A surface that mixes leucines with charged and amide side chains asks two things of an antibody: to cover the hydrocarbon, and to replace the water it strips from polar groups with suitable partners. Such is the largely helical site considered here, on an ABM domain-containing protein from Verrucomicrobiota. All structures are models, and every gain, loss or tie in binding is computed rather than measured.

The target sequence is: MSQPAVSIHPYFKVHPGKLEAARALLPKFVEKTTSEPGCVFYEFTIHGDVVFCREAYTNAEGALAHLQNVGDILAEMLKLSDLIRLELHGPEQELEKLQGPLADLKPEWFVYETGLRK

The starting antibody Fv is: VH: QVQLQQPGADLVRPGVSVKLSCKASGYTFTDSSMNWVKQRPGQGLEWIGMIIVYIDKERLSQKFKDKATLTVDKSSSTAYMQLSSPTSEDSAVYYCARTAGKTSSIGYWGQGTLVTVSA VL: DIVLTQSPASLTVSLGQRATISCRASKSVRDEFIDRLEWYQQKPGQPPKLLIYRASRLASGIPARFSGSGSRTDFTLTINPVEADDVATYYCQQRKEYPTTFGGGTKLEIK

In silico complex, binder last:
Amino acid sequence: MSQPAVSIHPYFKVHPGKLEAARALLPKFVEKTTSEPGCVFYEFTIHGDVVFCREAYTNAEGALAHLQNVGDILAEMLKLSDLIRLELHGPEQELEKLQGPLADLKPEWFVYETGLRK
Amino acid sequence: QVQLQQPGADLVRPGVSVKLSCKASGYTFTDSSMNWVKQRPGQGLEWIGMIIVYIDKERLSQKFKDKATLTVDKSSSTAYMQLSSPTSEDSAVYYCARTAGKTSSIGYWGQGTLVTVSA
Amino acid sequence: DIVLTQSPASLTVSLGQRATISCRASKSVRDEFIDRLEWYQQKPGQPPKLLIYRASRLASGIPARFSGSGSRTDFTLTINPVEADDVATYYCQQRKEYPTTFGGGTKLEIK
Repeated sequence: MSQPAVSIHPYFKVHPGKLEAARALLPKFVEKTTSEPGCVFYEFTIHGDVVFCREAYTNAEGALAHLQNVGDILAEMLKLSDLIRLELHGPEQELEKLQGPLADLKPEWFVYETGLRK
Repeated sequence: QVQLQQPGADLVRPGVSVKLSCKASGYTFTDSSMNWVKQRPGQGLEWIGMIIVYIDKERLSQKFKDKATLTVDKSSSTAYMQLSSPTSEDSAVYYCARTAGKTSSIGYWGQGTLVTVSA
Repeated sequence: DIVLTQSPASLTVSLGQRATISCRASKSVRDEFIDRLEWYQQKPGQPPKLLIYRASRLASGIPARFSGSGSRTDFTLTINPVEADDVATYYCQQRKEYPTTFGGGTKLEIK
């Protein structure tokens, strides 16, 4: 990969009593994402009633393709939870491409500063 | 060509709910959000709310929380706004307007539907 | 809610002169690296037309005599030179936070 990834970091606060239903969606997200050539990694983690995703894409186009691919599952997840925080990380030029499509989710934008990739 | 098609007018009796339509064409409907904007005669623009189409998520301004309901039909690429319990205060032009994906701007507007609530 | 205050409420300018319209926000409309402020032109009987996005970017098909400037809370739309076709009401809108509010409008007339 010739540039830093675009990563998405959603925080889903699961509604009381809905954690088991929310967990059941996670394998479906993973299965649907398997076919995405732009996906670098895609990992769910859980802390109490908060479901978090560590996910990265080669570029903005990969991130947008992912959201289209999993949109229906995401809609189901949002019936079970609230998206309490969303972070978008990446190079400025890639985040600029996301400013329209993702603006309405009101993410916090983290512009790439420096880093190491092995 | 992005087009948002709205009926030109709707005459509504007080208290009878009305559902306004906005049919989208010329783009992938699920790639963007649909906004609704109110304008009373001779007055400014007022944002009612929006729906993020691909996740079916409504966001309304507080003023319209009990007045408007926003929905979409993805199969027909049509957005709807329902006005409940209309009064003369609801007589206005109602625009649908699409957030343009690449520019992050509201660059595409319908022609508006003039709603007249008869006294 | 972010309140946008436009000034003046109306102005009258001569053809060929400069028109300047101000939009002041009650809170910064800048996210981490762009100002989420848009300018619209509205003629009677028509929907609003986007002129400027991200405070200073000219929308497609809009003549270069329209320009936007400012940042965070203080923004300006400039029309120079003013032409007869510019008779309209002009609105700013912030899209930083919900609800995405509009300014009260500025009516431009030519005399």

Numbering runs sequentially along each chain. The prefixes H: and L: mark the antibody's heavy and light chains, and residues without a prefix belong to the target. Each step modifies the working design, the best so far, and is compared with it.

The first step is H:S33->A + H:I52->P. The serine hydrogen-bonds to D104, while the isoleucine rests against D104 and L105. The pair is expected to reduce affinity sharply, and the model cannot place the variant reliably. Alanine has no hydroxyl to offer the carboxylate, and proline may distort CDR-H2; either could be responsible.

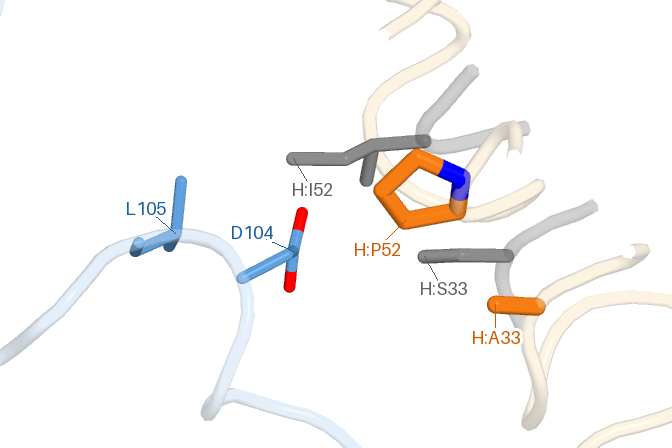
H:S33->A and H:I52->P near D104 and L105, with old side chains gray, new ones orange and target residues blue. Each close-up shows one of several predicted models, with close polar atoms joined by dashes; the discussion ignores those that don't recur across predictions.

H:S33->K + L:R95->K again replaces the serine, along with an arginine that forms a salt bridge with D104 and a backbone hydrogen bond with K106. This variant scores far below the working design, with no dependable binding geometry. Positive charge near an aspartate is apparently not enough: lysine may be too long for the serine's place, and it lacks arginine's broad array of donors.

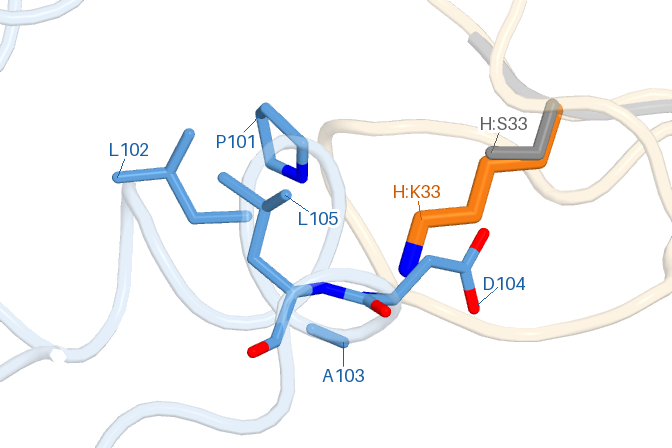
H:S33->K, overlaid on the working design's pose, beside the stretch from P101 to L105.

In H:Y54->Q + L:E32->Q, the outgoing tyrosine lies against L67 and the glutamate against W109. The change is expected to enhance affinity, and both substitutions enter the working design. H:Q54 hydrogen-bonds to Q68 and the backbone of L67, although H:T30 and H:D31 each give up a bond to Q68. L:Q32 stays against W109. The new bonds may help, as may shedding a negative charge near the acidic E108.

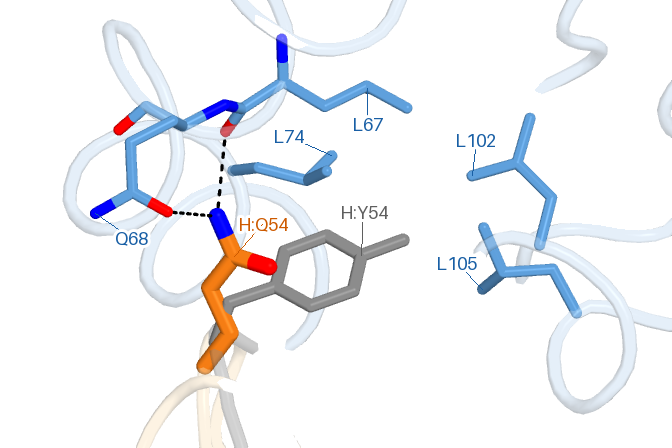
H:Y54->Q with L67, Q68, L74, L102 and L105.

H:S32->F + H:Q54->F + H:G101->T exchanges that newly bonded heavy-chain glutamine, a serine with no consistent contact, and a glycine that only grazes G100 and P101. The result scores far above the working design, and all three are kept. As the antibody shifts on the target, H:F54 meets L67, L74 and L105, and H:F32 covers G100 and P101. H:T101 bonds to G100 backbone to backbone, H:T99 also bonds to that backbone, and H:I55 moves from L78 toward G71 and A75. Burial of nonpolar surface and pairing of exposed main chain probably both contribute, though their shares cannot be separated.

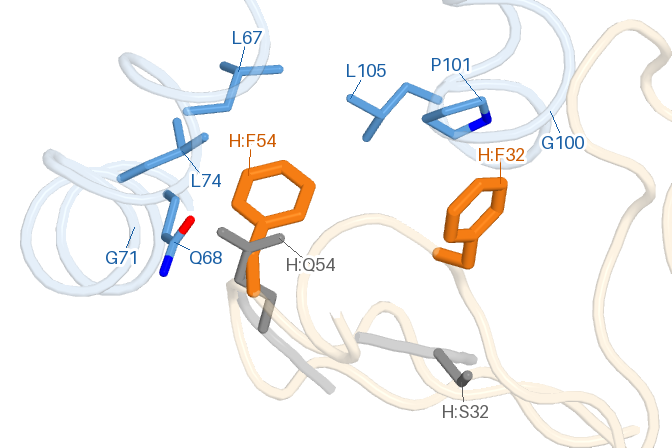
H:Q54->F and H:S32->F among L67, Q68, G71, L74, G100, P101 and L105.

Next comes H:T103->G + H:S104->N + L:Y98->R. The threonine brushes Q99 and G100, the serine sits against A103, and the tyrosine hydrogen-bonds to D104 while leaning on K106. A large drop in affinity is predicted, and the complex has no well-defined arrangement. Glycine may loosen CDR-H3, asparagine may crowd A103, and arginine would bring positive charge close to K106.

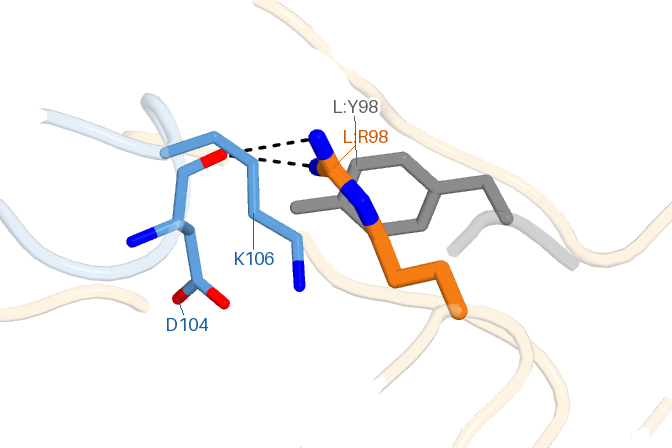
L:Y98->R beside D104 and K106.

L:E97->M + L:Y98->R makes the same tyrosine substitution, now with the removal of a glutamate at the fringe of K106. It too scores far below the working design. L:R98 reaches the backbone of D104 but lies near the like charge of K106, and the methionine finds no lasting partner. Repulsion is a plausible cause, perhaps aggravated by the loss of the nearby acid.

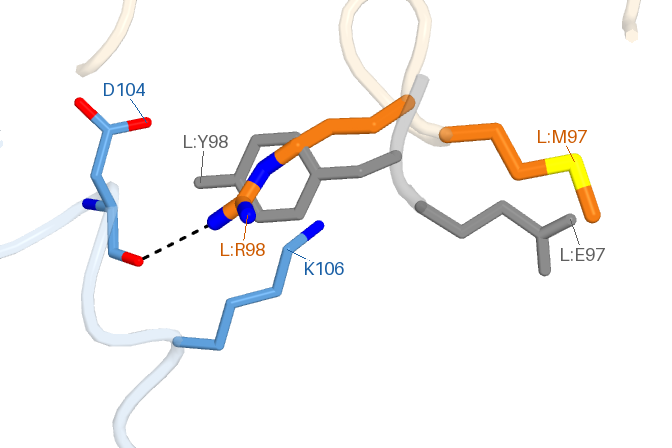
L:Y98->R and L:E97->M with D104 and K106.

H:I55->K + L:R95->P + L:Y98->Q alters an isoleucine lying along G71, L74 and A75, plus the arginine and tyrosine that engage D104 and K106. Affinity is expected to fall steeply, and no trustworthy pose emerges. Lysine brings charge to a nonpolar helix face, while proline removes the salt bridge and constrains CDR-L3, so there are several possible causes.

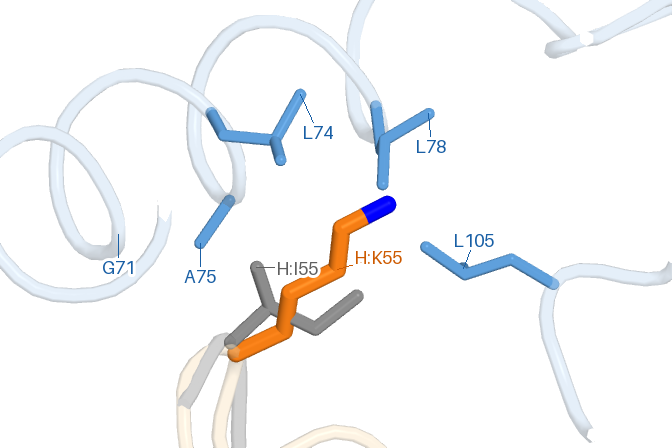
H:I55->K, overlaid on the working design's pose, near G71, L74, A75, L78 and L105.

H:F32->Y + H:T99->S adds a hydroxyl to the ring covering G100 and P101, and takes a methyl from the threonine that touches G100 and bonds to its backbone. These small changes are expected to reduce affinity greatly. The tyrosine keeps G100 but loses P101, and the serine makes only glancing contact, without the hydrogen bond. Contacts gained elsewhere, including a salt bridge from H:K74 to D72, do not compensate. The fit around G100 seems exacting.

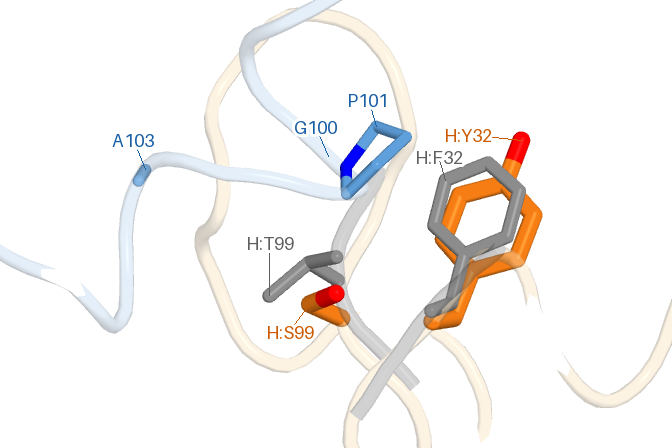
H:F32->Y and H:T99->S around G100, P101 and A103.

With H:D31->N + L:K96->A, the residues replaced are an aspartate resting on L64 and a lysine with a backbone hydrogen bond to K106. The variant scores above the working design and takes its place. H:N31 retains L64 and hydrogen-bonds to Q68, while L:A96 hardly reaches K106. H:K74 pairs with D72, and L:R95 loses its salt bridge to D104. A neutral amide probably sits more easily against leucine than a carboxylate does, and removing a positive charge near K106 may also help.

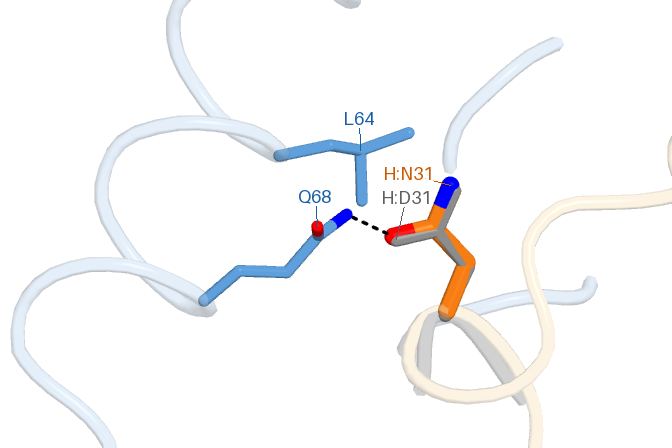
H:D31->N next to L64 and Q68.

H:I52->F + H:F54->L enlarges the residue touching D104 and shrinks the one spanning L67, L74 and L105. This is expected to reduce affinity. H:F52 adds contact with L105, but H:L54 lies against L67, Q68 and G71, having let go of L74 and L105. The L:R95 salt bridge returns as that of H:K74 disappears. Leucine may simply lack the reach to span the patch.

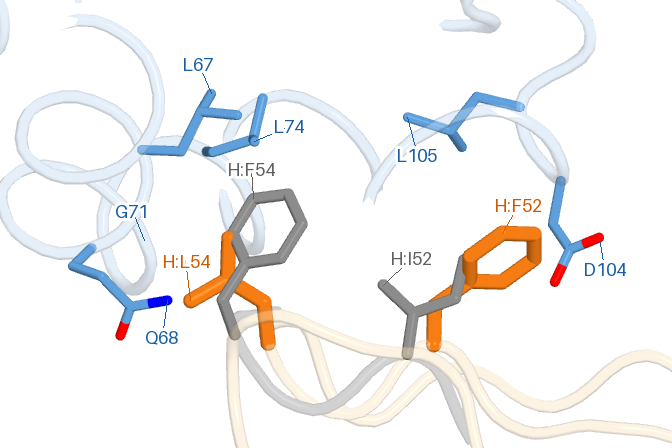
H:I52->F and H:F54->L with L67, Q68, G71, L74, D104 and L105.

H:T99->N + L:D31->Y + L:Y98->F changes the threonine bonded to G100, an aspartate skimming K106, and the tyrosine contacting D104 and K106. The variant scores about level with the working design and is not adopted. H:N99 preserves the G100 contacts and adds a hydrogen bond to D104, L:Y31 settles against K106, and L:R95 regains its salt bridge. L:F98 touches D104 and K106 without a hydroxyl, suggesting that the ring can suffice in this setting.

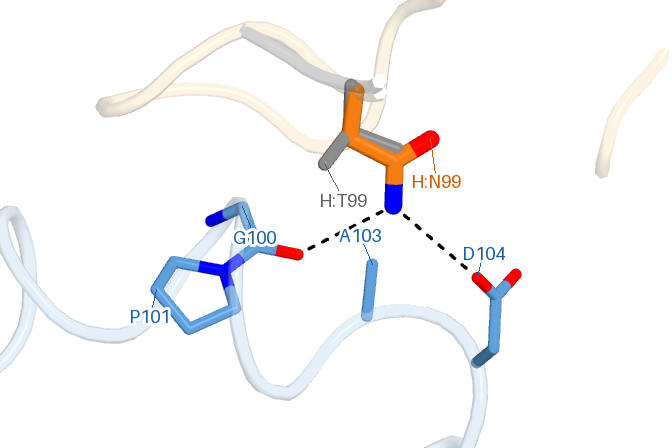
H:T99->N near G100, P101, A103 and D104.

H:I52->R + H:F54->A returns to the isoleucine beside D104 and the ring across L67, L74 and L105. The predicted outcome is a large loss of affinity. The arginine forms a salt bridge with D104, bonds to the backbone of P101 and touches L105, but the alanine scarcely meets L67 and G71. H:N31 also loses its bond to Q68. The new polar contacts probably cannot repay leaving the leucines uncovered.

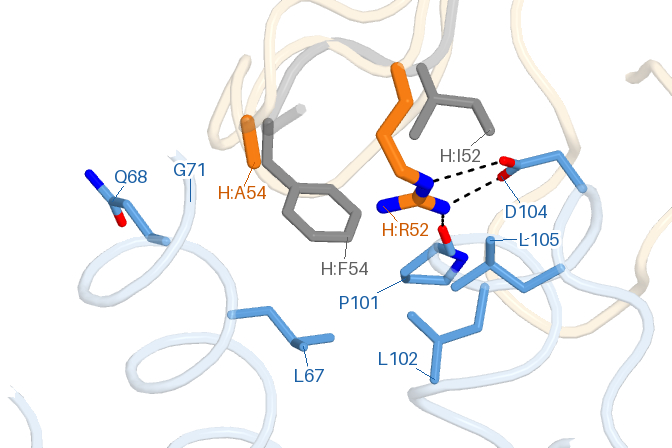
H:I52->R and H:F54->A amid L67, Q68, G71, P101, L102, D104 and L105.

H:N31->H + H:F54->W puts larger side chains in place of the amide at L64 and Q68 and the phenyl ring on the leucines. It scores below the working design. Histidine reproduces the asparagine's contacts, whereas tryptophan keeps L67 and L105 but trades L74 for P101 and L102. The loss of L74 may matter more than the added ring area, although a cost from histidine cannot be excluded.

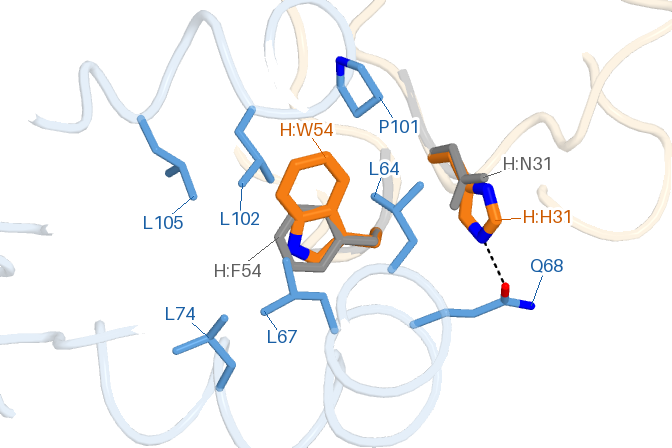
H:N31->H and H:F54->W with L64, L67, Q68, L74, P101, L102 and L105.

H:T99->N + L:D31->Y revisits the threonine at G100 and the aspartate at the edge of K106, this time leaving L:Y98 intact. Affinity is expected to stay about the same, so the working design stands. The asparagine again bonds to G100 and D104, and the new tyrosine lies on K106. The contacts do not explain why these additions bring no gain. The similar outcome with L:Y98 or L:F98 suggests that the hydroxyl matters little alongside these substitutions.

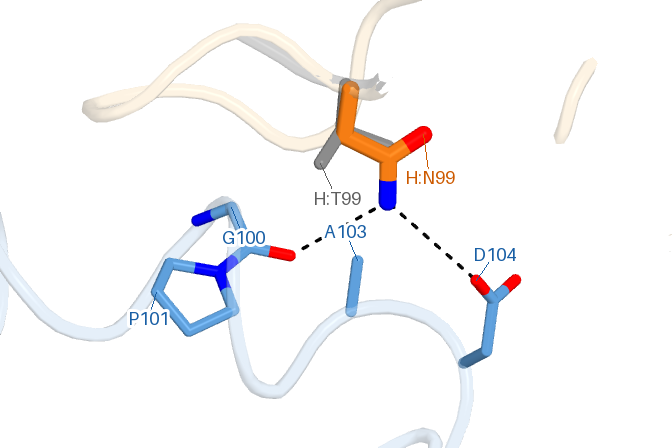
H:T99->N with G100, P101, A103 and D104.

H:T30->D + H:I52->T + L:Q32->I replaces a threonine bonded to Q68, the isoleucine against D104, and a glutamine that now bonds to the backbone of P107 and touches E108. The combination scores far below the working design. H:D30 still bonds to Q68 and H:T52 gains a bond to D104, but L:I32 has no persistent contact. H:N31 and L:Y98 lose their hydrogen bonds, and H:F54 loses L105. Both the missing amide and poorer leucine coverage may contribute.

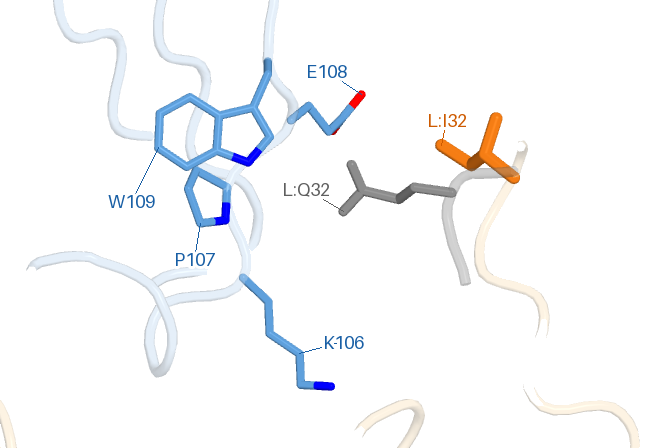
L:Q32->I beside K106, P107, E108 and W109.

The best design overall differs from the start by H:D31->N + H:S32->F + H:Y54->F + H:G101->T + L:E32->Q + L:K96->A. Its interface is modelled with confidence, and its predicted affinity is far higher.

Its sequence is: VH: QVQLQQPGADLVRPGVSVKLSCKASGYTFTNFSMNWVKQRPGQGLEWIGMIIVFIDKERLSQKFKDKATLTVDKSSSTAYMQLSSPTSEDSAVYYCARTATKTSSIGYWGQGTLVTVSA VL: DIVLTQSPASLTVSLGQRATISCRASKSVRDQFIDRLEWYQQKPGQPPKLLIYRASRLASGIPARFSGSGSRTDFTLTINPVEADDVATYYCQQRAEYPTTFGGGTKLEIK

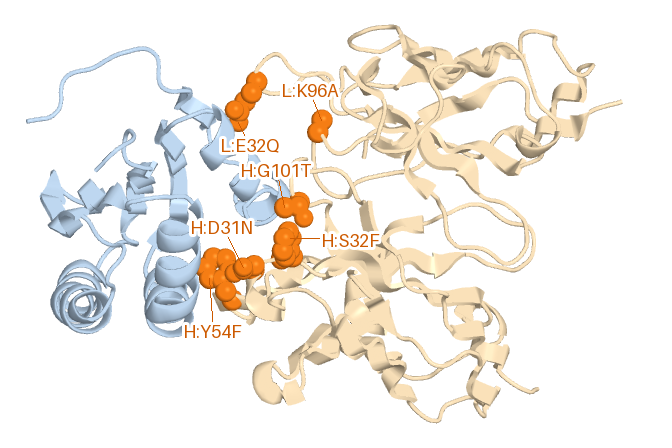
The final complex, with the target pale blue, the antibody pale orange and side chains that differ from the start as orange spheres.

For this target, the predictions favor H:F54 across L67, L74 and L105, aliphatic H:I55 along the adjacent helix face, and H:F32 over G100 and P101. The backbone of G100 is well served by the main chain of H:T101 and by threonine or asparagine at H:99. Neutral amides suit the margins, with H:N31 at Q68 and L:Q32 at P107. Around D104 and K106, the preferred set is small, polar H:S33, nonpolar H:I52, L:R95 and an aromatic ring at L:98.

Although the substitutions were never tested singly, the predictions argue against placing positive charge beside K106, putting proline at H:52 or L:95, resizing the ring at H:54, or disturbing the close fit at G100. They also show no reward for extra bonds to D104 when these come at the expense of covering the leucines.